# Designing a minibinder for a UPF0149 family protein

The target is a UPF0149 family protein from Candidatus Thiosymbion oneisti.

Target sequence: MQASDFCTHYHELNERLAVSALGPSAAEAHGILCAMLCTGEPQAAESWIAELLADAAADRSTADPSTWACQRSLQDLAARTRTGIADPYLGFTPLLPEDSAPLAERAVALYDWSRGFLYGLGLAGMDVSQFSGPVREVCDDFAAITHLDLKDLDDSEENEQALTELTEFVRVAVMLVYEEQCPVAGVGR

Starting binder, the first baseline: SVRERFDEVEAEFEELGEAGHMTDAQLESIKGAIAALKRASDRLGERISDEFLEFLERIVERLR

Computed backbone of the complex, before any changes:
């Protein structure tokens, strides 16, 4: 799967998520999904969709075109994400605005993604204090991302490089968490 | 050093690519990730860098 295909759909999904009672950005929604996939539960994607769309998905998916379109987009994203997060060639990519988007937008999206991941662990009933050393440290780093002050972030080359490095960190860190939490599922792909 | 360890794991992936275990596009993606982690290694700290290196080594073993 090409990273550009993933990025091409960011703003469309972001708009479609307006039907969600939670009101997440596309990045936040994707972070929640990734955390729930890391639990290894077979119904993680279904639970994620139900959380985002709540009663609308359960009751009216065929009767409400906007909700149905959102549900289909979420299903497609979950399928691609499941494939990527288990990819032995490090194929996972967080759903973020494309690289040509303004730096501030991409930074806020990474912030949103990280917050979504931590929220998703909470939804799954995961207690971060019980995680192994590597997983706990990754979660602490994601929490640090959610404490960054993005208010006055300028477009300097240093900030572009820092965001690129942080994005690559998140990408590989998610795959590390998945492997640590789901070793049988990772092997069994 | 930490940077040297990232160089060593990158070389292991290059050997796998030469042996036909992955496409050129897959290898370049992996090398891009390693390069970014290597550049960030001073900021990540030694403990976190060790975690990533151990993860990457497990991937190398899985791909052999």
């Amino acid at each position: 799967m090409q990273a550009s295909d993933f990025c091409t759909h960011y703003h469309e999904l972001n708009e479609r998520l307006a039907v969600s009672a939670l009101g997440p950005s596309a990045a936040e929604a994707h972070g929640i999904l990734c955390a729930m996939l890391c639990t290894g539960e077979p119904q993680a994607a279904e639970s994620w969709i139900a959380e985002l769309l709540a009663d609308a998905a359960a009751d009216r998916s065929t009767a409400d075109p906007s909700t149905w379109a959102c549900q289909r987009s979420l299903q497609d994203l979950a399928a691609r994400t499941r494939t990527g997060i288990a990819d032995p060639y490090l194929g996972f990519t967080p759903l973020l605005p494309e690289d040509s988007a303004p730096l501030a937008e991409r930074a806020v999206a990474l912030y949103d993604w990280s917050r979504g991941f931590l929220y998703g662990l909470g939804l799954a009933g995961m207690d971060v204090s019980q995680f192994s050393g590597p997983v706990r440290e990754v979660c602490d780093d994601f929490a640090a991302i959610t404490h960054l002050d993005l208010k006055d972030l300028d477009d300097s080359e240093e900030n572009e490089q820092a965001l690129t490095e942080l994005t690559e960190f998140v990408r590989v860190a998610v795959m590390l968490v998945y492997e640590e939490q789901c070793p049988v599922a990772g092997v069994g792909r | 050093s930490v940077r040297e360890r990232f160089d060593e794991v990158e070389a292991e992936f290059e050997e796998l690519g030469e042996a036909g275990h992955m496409t050129d596009a897959q290898l370049e993606s992996i090398k891009g990730a390693i390069a970014a982690l290597k550049r960030a290694s001073d900021r990540l700290g030694e403990r976190i860098s060790d975690e990533f290196l151990e993860f990457l080594e497990r991937i190398v073993e899985r791909l052999r």

All structures and effects on binding described here are computed, and none has been tested by experiment.

## Step 1: R47→E

Q: Binder R47, in helix 3, forms a salt bridge with target E137. Does R47→E favour binding or disfavour it?

A: It strongly disfavours it, according to the prediction, and the baseline stays. The variant has no reliable modelled position on the target. Reversing the charge puts two acidic side chains together, which probably turns attraction into repulsion.

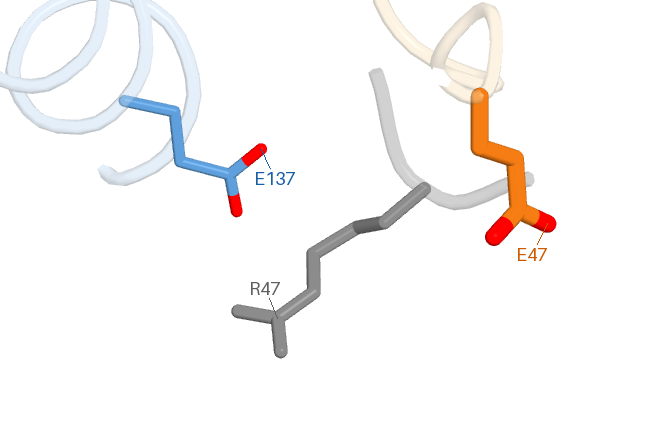
R47→E is overlaid on the baseline pose near target E137, with the old side chain in gray, the new one in orange and the target in blue. Here and below, any dashes link polar atoms that lie close in one sampled model; the description keeps to bonds found in a majority of the models.

## Step 2: A36→R

Q: Binder A36, in helix 2, rests against target E168. Would the A36→R variant bind better or worse than the baseline?

A: Much worse, the prediction says, so the mutation is dropped. No convincing complex forms in the model. Arginine might seem a natural partner for glutamate, but the helix may lie too close to the target here to admit such a long side chain.

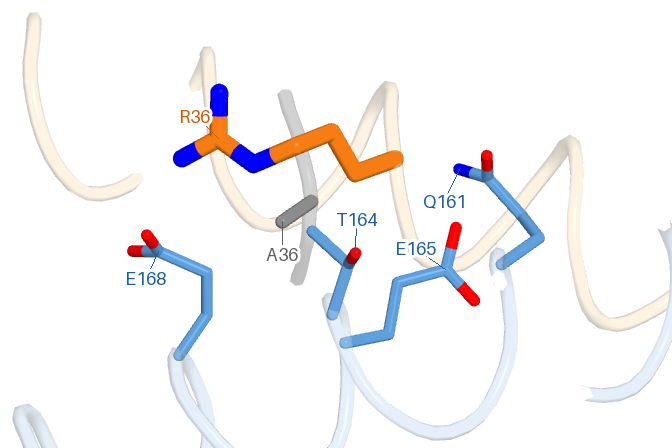
A36→R is shown with target Q161, T164, E165 and E168.

## Step 3: Q26→I

Q: Binder Q26, in helix 2, lies against Y89 in a target loop. What happens to binding in the Q26→I variant?

A: Predicted binding falls sharply, and Q26 stays. The model cannot place the variant with confidence. Isoleucine is more hydrophobic, but it is also shorter and branches near the backbone, so it may not lie along the tyrosine ring as glutamine can.

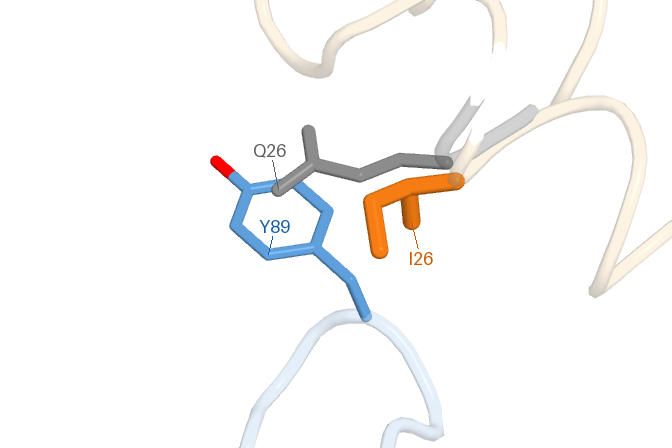
Q26→I is superimposed on the baseline pose beside target Y89.

## Step 4: L37→M

Q: Binder L37, in helix 2, presses against target V172. Would L37→M disrupt binding?

A: Yes, predicted binding is weaker, and the baseline is unchanged. The variant's placement is uncertain, leaving no new contacts to interpret. One possibility is that methionine reaches too far for the space available.

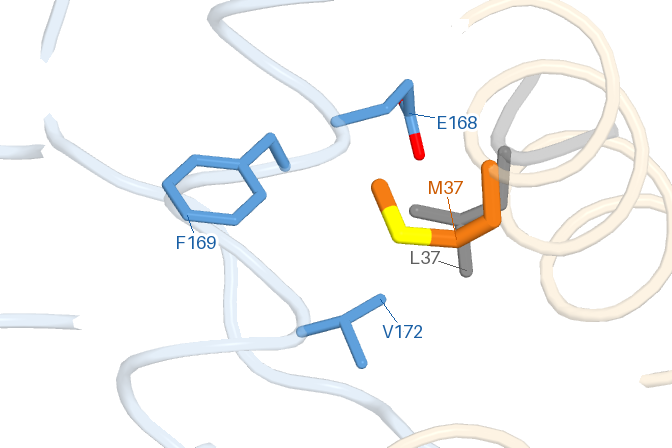
L37→M appears with target E168, F169 and V172.

## Step 5: E51→A

Q: Binder E51, in helix 3, touches target P134. Would the E51→A variant outcompete the baseline for the target?

A: Yes, it is predicted to, and it becomes the baseline. Alanine keeps the contact with P134, while binder R47 gains contacts with target G133 and P134. Removing the glutamate may both ease repulsion from this acidic surface and give R47 room to settle.

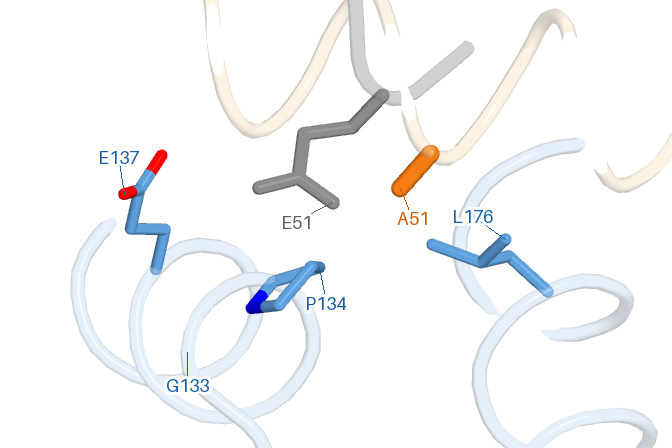
E51→A is shown among target G133, P134, E137 and L176.

## Step 6: L56→M

Q: Binder L56, in helix 3, only grazes target L90. Does L56→M hurt binding?

A: No, predicted binding is essentially unchanged, and L56 is retained. Methionine meets L90 more fully. Binder R47, I48 and F55 add packing against target E137, V138 and V172 respectively, while R47 loses target P134. These extra contacts bring no clear advantage.

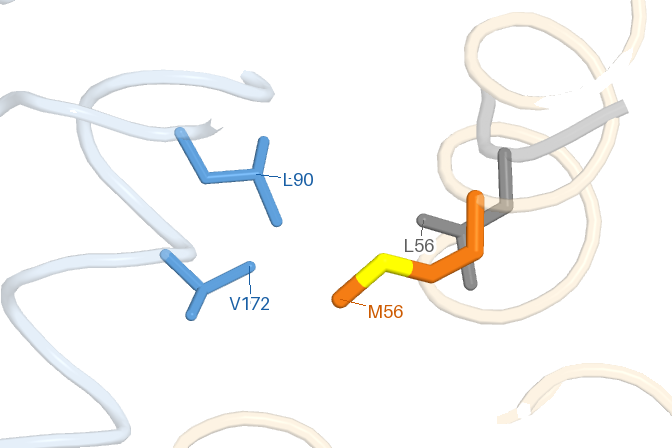
L56→M is drawn with target L90 and V172.

## Step 7: L37→N

Q: Binder L37 still sits against target V172. Does L37→N, which introduces a polar side chain, favour binding or disfavour it?

A: It favours it in the prediction, so N37 joins A51 in the baseline. Asparagine trades the V172 contact for a hydrogen bond to the backbone of target E168. Binder A40, R47 and I48 also gain packing against target E165, E137 and F169 respectively. A compact amide may let the helices sit snugly while supplying a directional bond.

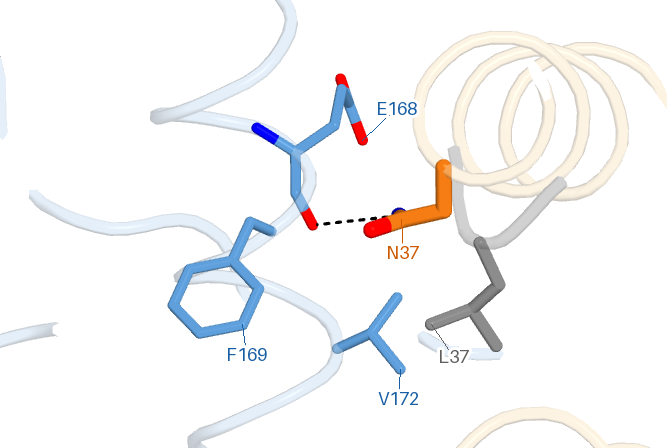
L37→N is shown beside target E168, F169 and V172.

## Step 8: R58→N

Q: Binder R58, in helix 3, makes a salt bridge with target E179. Would the R58→N variant bind better or worse than the baseline?

A: Far worse, by the computed estimate, so R58 remains. The model finds no dependable binding arrangement. Asparagine has neither the charge nor the reach of arginine, and the lost salt bridge is the likely cost.

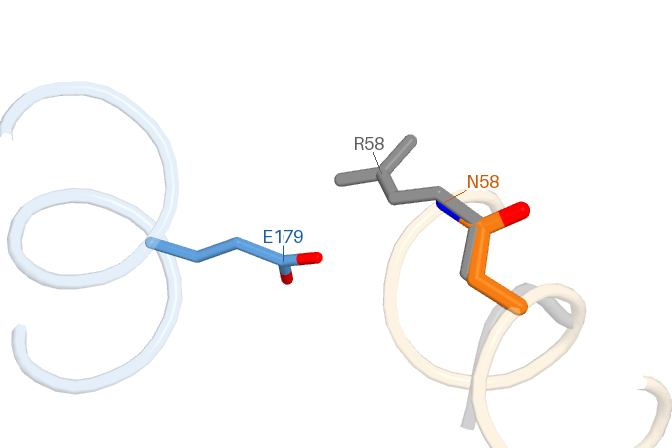
R58→N is laid over the baseline pose near target E179.

## Step 9: R62→A

Q: Binder R62, one turn further along helix 3, also pairs with target E179. What happens to binding in the R62→A variant?

A: It is expected to drop steeply, and the mutation is discarded. The modelled complex is unreliable. Alanine cannot form the salt bridge, and together with step 8 this suggests that neither arginine can cover for the other.

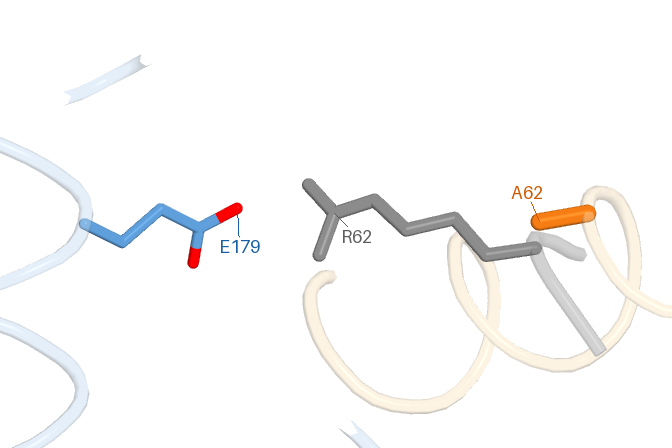
R62→A is shown with target E179.

## Step 10: Q26→I

Q: Binder Q26 still contacts target Y89, in a baseline that now carries A51 and N37. Would Q26→I disrupt binding here?

A: Yes, severe disruption is predicted again, and Q26 stays. As in step 3, the variant has no trustworthy pose. The gains elsewhere apparently cannot offset what isoleucine costs beside Y89.

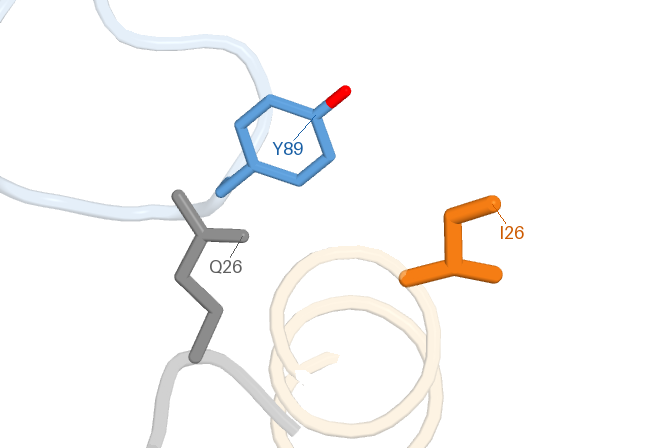
Q26→I is overlaid on the updated baseline pose next to target Y89.

## Step 11: L63→F

Q: Binder L63, at the end of helix 3, meets target P88 and Y89. Would the L63→F variant outcompete the baseline?

A: No, it is predicted to lose by a wide margin, and the baseline holds. Where the variant would sit is unclear. Both side chains are hydrophobic, so shape is the likelier problem: a larger, rigid ring may not fit against this loop.

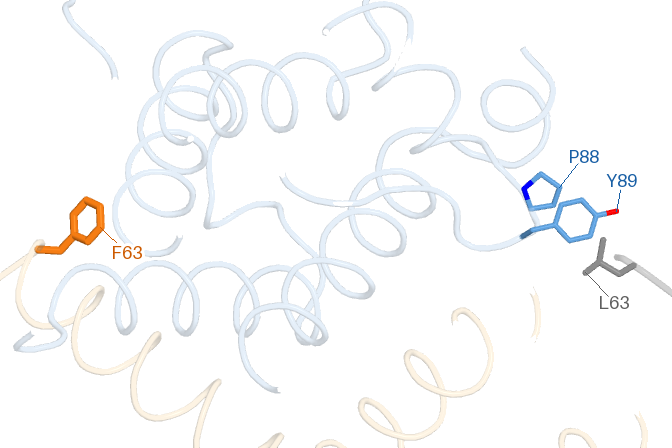
L63→F is superimposed on the baseline pose by target P88 and Y89.

## Step 12: A33→M

Q: Binder A33, in helix 2, makes only faint contact with target E168, R171 and V172. Does A33→M hurt binding?

A: No, it helps greatly in the prediction, and M33 enters the baseline. Methionine packs against target L90, R171 and V172, and binder I48 gains target V138. Binder I30 loses its contact with target Y89, and binder S29 gives up a backbone hydrogen bond to target R171, though the two stay hydrogen bonded. The long, flexible side chain probably fills a largely nonpolar gap that alanine leaves open, outweighing those losses.

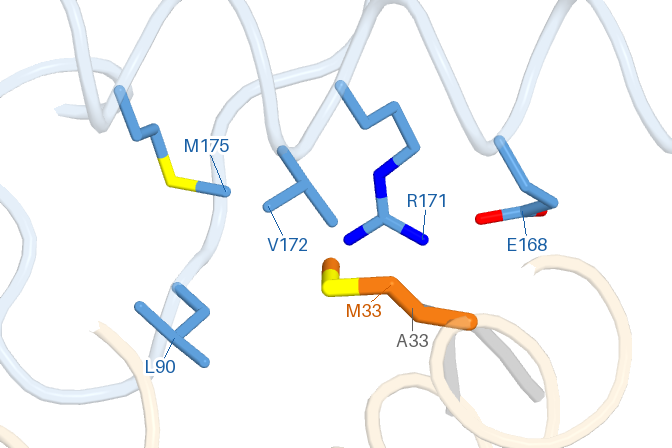
A33→M is shown among target L90, E168, R171, V172 and M175.

## Step 13: N37→Q

Q: Binder N37 hydrogen bonds to the backbone of target E168. Does N37→Q favour binding or disfavour it?

A: It is predicted to disfavour it, so N37 is kept. Glutamine preserves the hydrogen bond and even adds contact with target V172, so the contacts do not explain the decline. Its extra length may be awkward here, as methionine's may be in step 4.

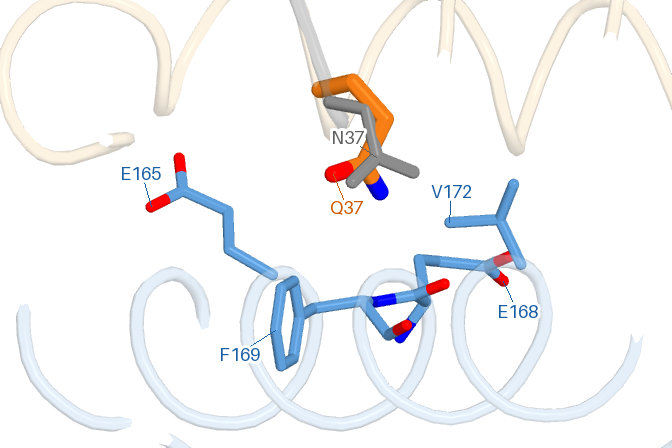
N37→Q is drawn with target E165, E168, F169 and V172.

## Step 14: I30→V

Q: Binder I30, in helix 2, leans on target L90. Would the I30→V variant bind better or worse than the baseline?

A: Neither; the two are predicted to bind about equally, and I30 stays. Valine still reaches L90, and binder F13 now contacts it too. The slightly smaller branched side chain seems sufficient, perhaps because F13 helps make up the difference.

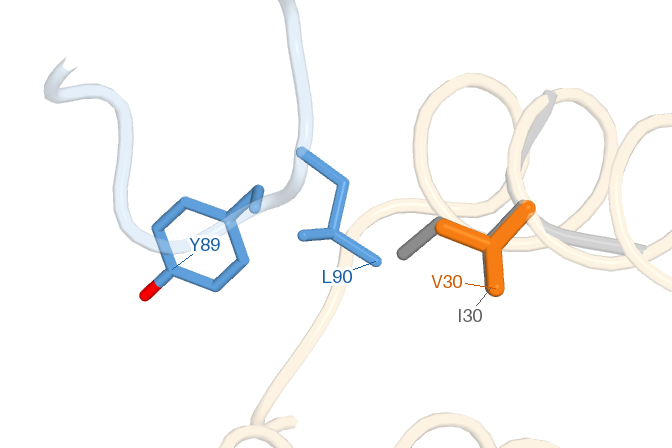
I30→V appears beside target Y89 and L90.

## Step 15: F52→N

Q: Binder F52, in helix 3, nestles against target F169, V172, A173 and L176. What happens to binding in the F52→N variant?

A: Computed binding falls heavily, and F52 is retained. No credible pose emerges. A small polar amide probably leaves this hydrophobic patch poorly covered. Unlike at binder position 37, asparagine may find no hydrogen bond to compensate.

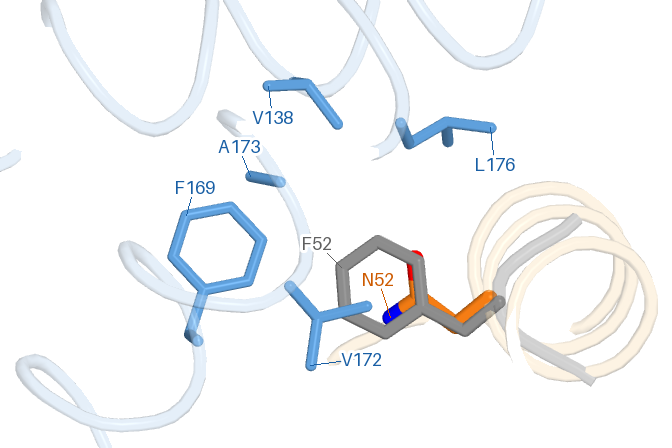
F52→N is laid over the baseline pose with target V138, F169, V172, A173 and L176.

## Step 16: F55→Y

Q: Binder F55, in helix 3, lies against target L90, M175, L176 and E179. Would F55→Y disrupt binding?

A: No, predicted binding looks undisturbed, and the baseline keeps F55. Tyrosine touches the same target residues. The shared ring probably does the work, with the added hydroxyl tolerated but offering no evident benefit.

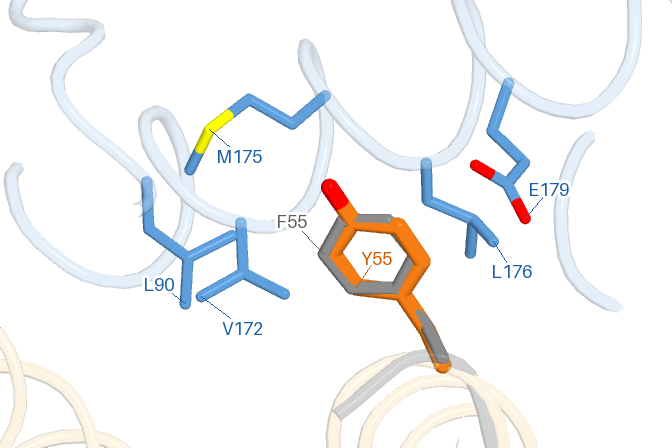
F55→Y is shown with target L90, V172, M175, L176 and E179.

## Step 17: N37→W

Q: Binder N37 retains its hydrogen bond to the backbone of target E168. Would the N37→W variant outcompete the baseline?

A: No, it is expected to lose badly, and N37 stays. Tryptophan packs against target F169 and V172, but the hydrogen bond disappears. Binder L44 also loses target F169, and binder I48 loses target V138. The bulky ring seems to displace its neighbours, consistent with a site that has little spare room.

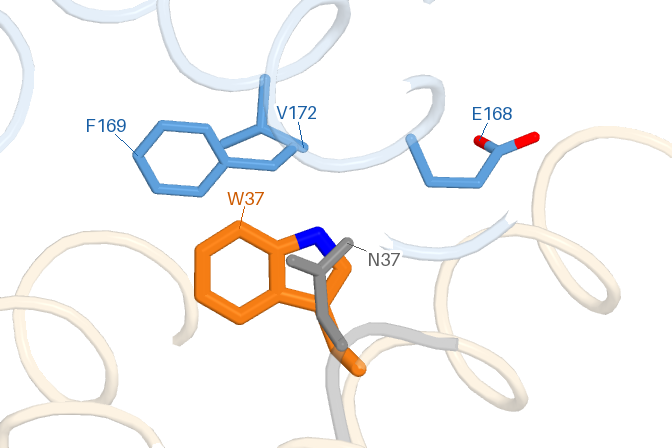
N37→W is drawn beside target E168, F169 and V172.

## Step 18: R39→M

Q: Binder R39, in helix 2, forms a salt bridge with target E165. Does R39→M hurt binding?

A: No, predicted binding is about the same, and the baseline keeps R39. Methionine cannot form the salt bridge and only brushes E165. Binder R43 also pairs with that glutamate, which may make R39 dispensable, although such sharing does not protect the arginines in steps 8 and 9.

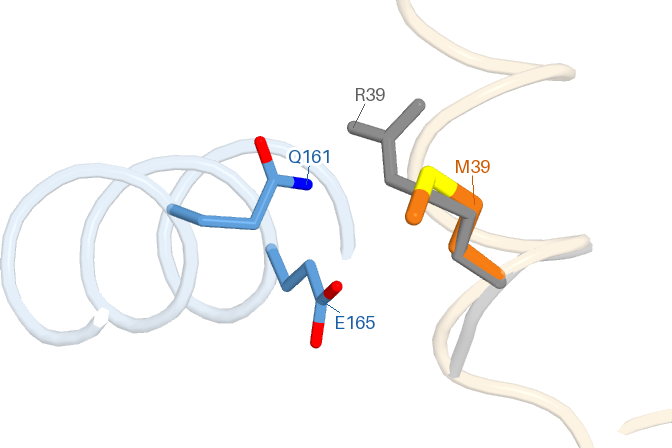
R39→M is shown with target Q161 and E165.

## What this target wants from a binder

The best design carries E51→A, L37→N and A33→M. It has a confidently modelled interface and is predicted to bind far better than the starting binder.

Final sequence: SVRERFDEVEAEFEELGEAGHMTDAQLESIKGMIAANKRASDRLGERISDAFLEFLERIVERLR

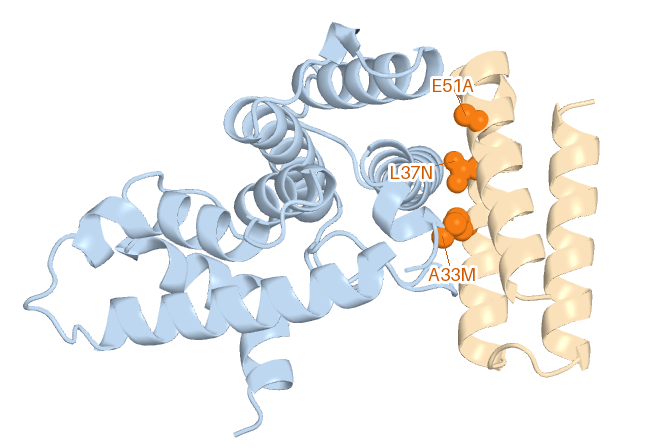
The whole final complex shows the target in pale blue, the binder in pale orange and the mutated side chains as orange spheres.

The predictions favour a hydrophobic centre on the binder. F52 covers target F169, V172, A173 and L176, while M33 reaches target L90, R171 and V172. Binder position 55 accepts phenylalanine or tyrosine, position 30 isoleucine or valine, and position 56 leucine or methionine.

Around this centre, they favour positive charges facing the target's glutamates: binder R47 at target E137, and both binder R58 and R62 at target E179. Binder R39 appears replaceable, at least with R43 present.

Elsewhere, fit seems to matter most. The models prefer alanine at binder positions 36 and 51, and a short amide at 37, where asparagine bonds to the backbone of target E168. Against the target loop that carries Y89, they prefer binder Q26 and L63 to the alternatives tried.

The binder changes they argue against are an acidic residue at 47 or 51, a small polar one at 52, loss of arginine at 58 or 62, isoleucine at 26, and longer or bulkier side chains at 36, 37 or 63. Added bulk gives a predicted gain only at position 33, where there appears to be a gap to fill.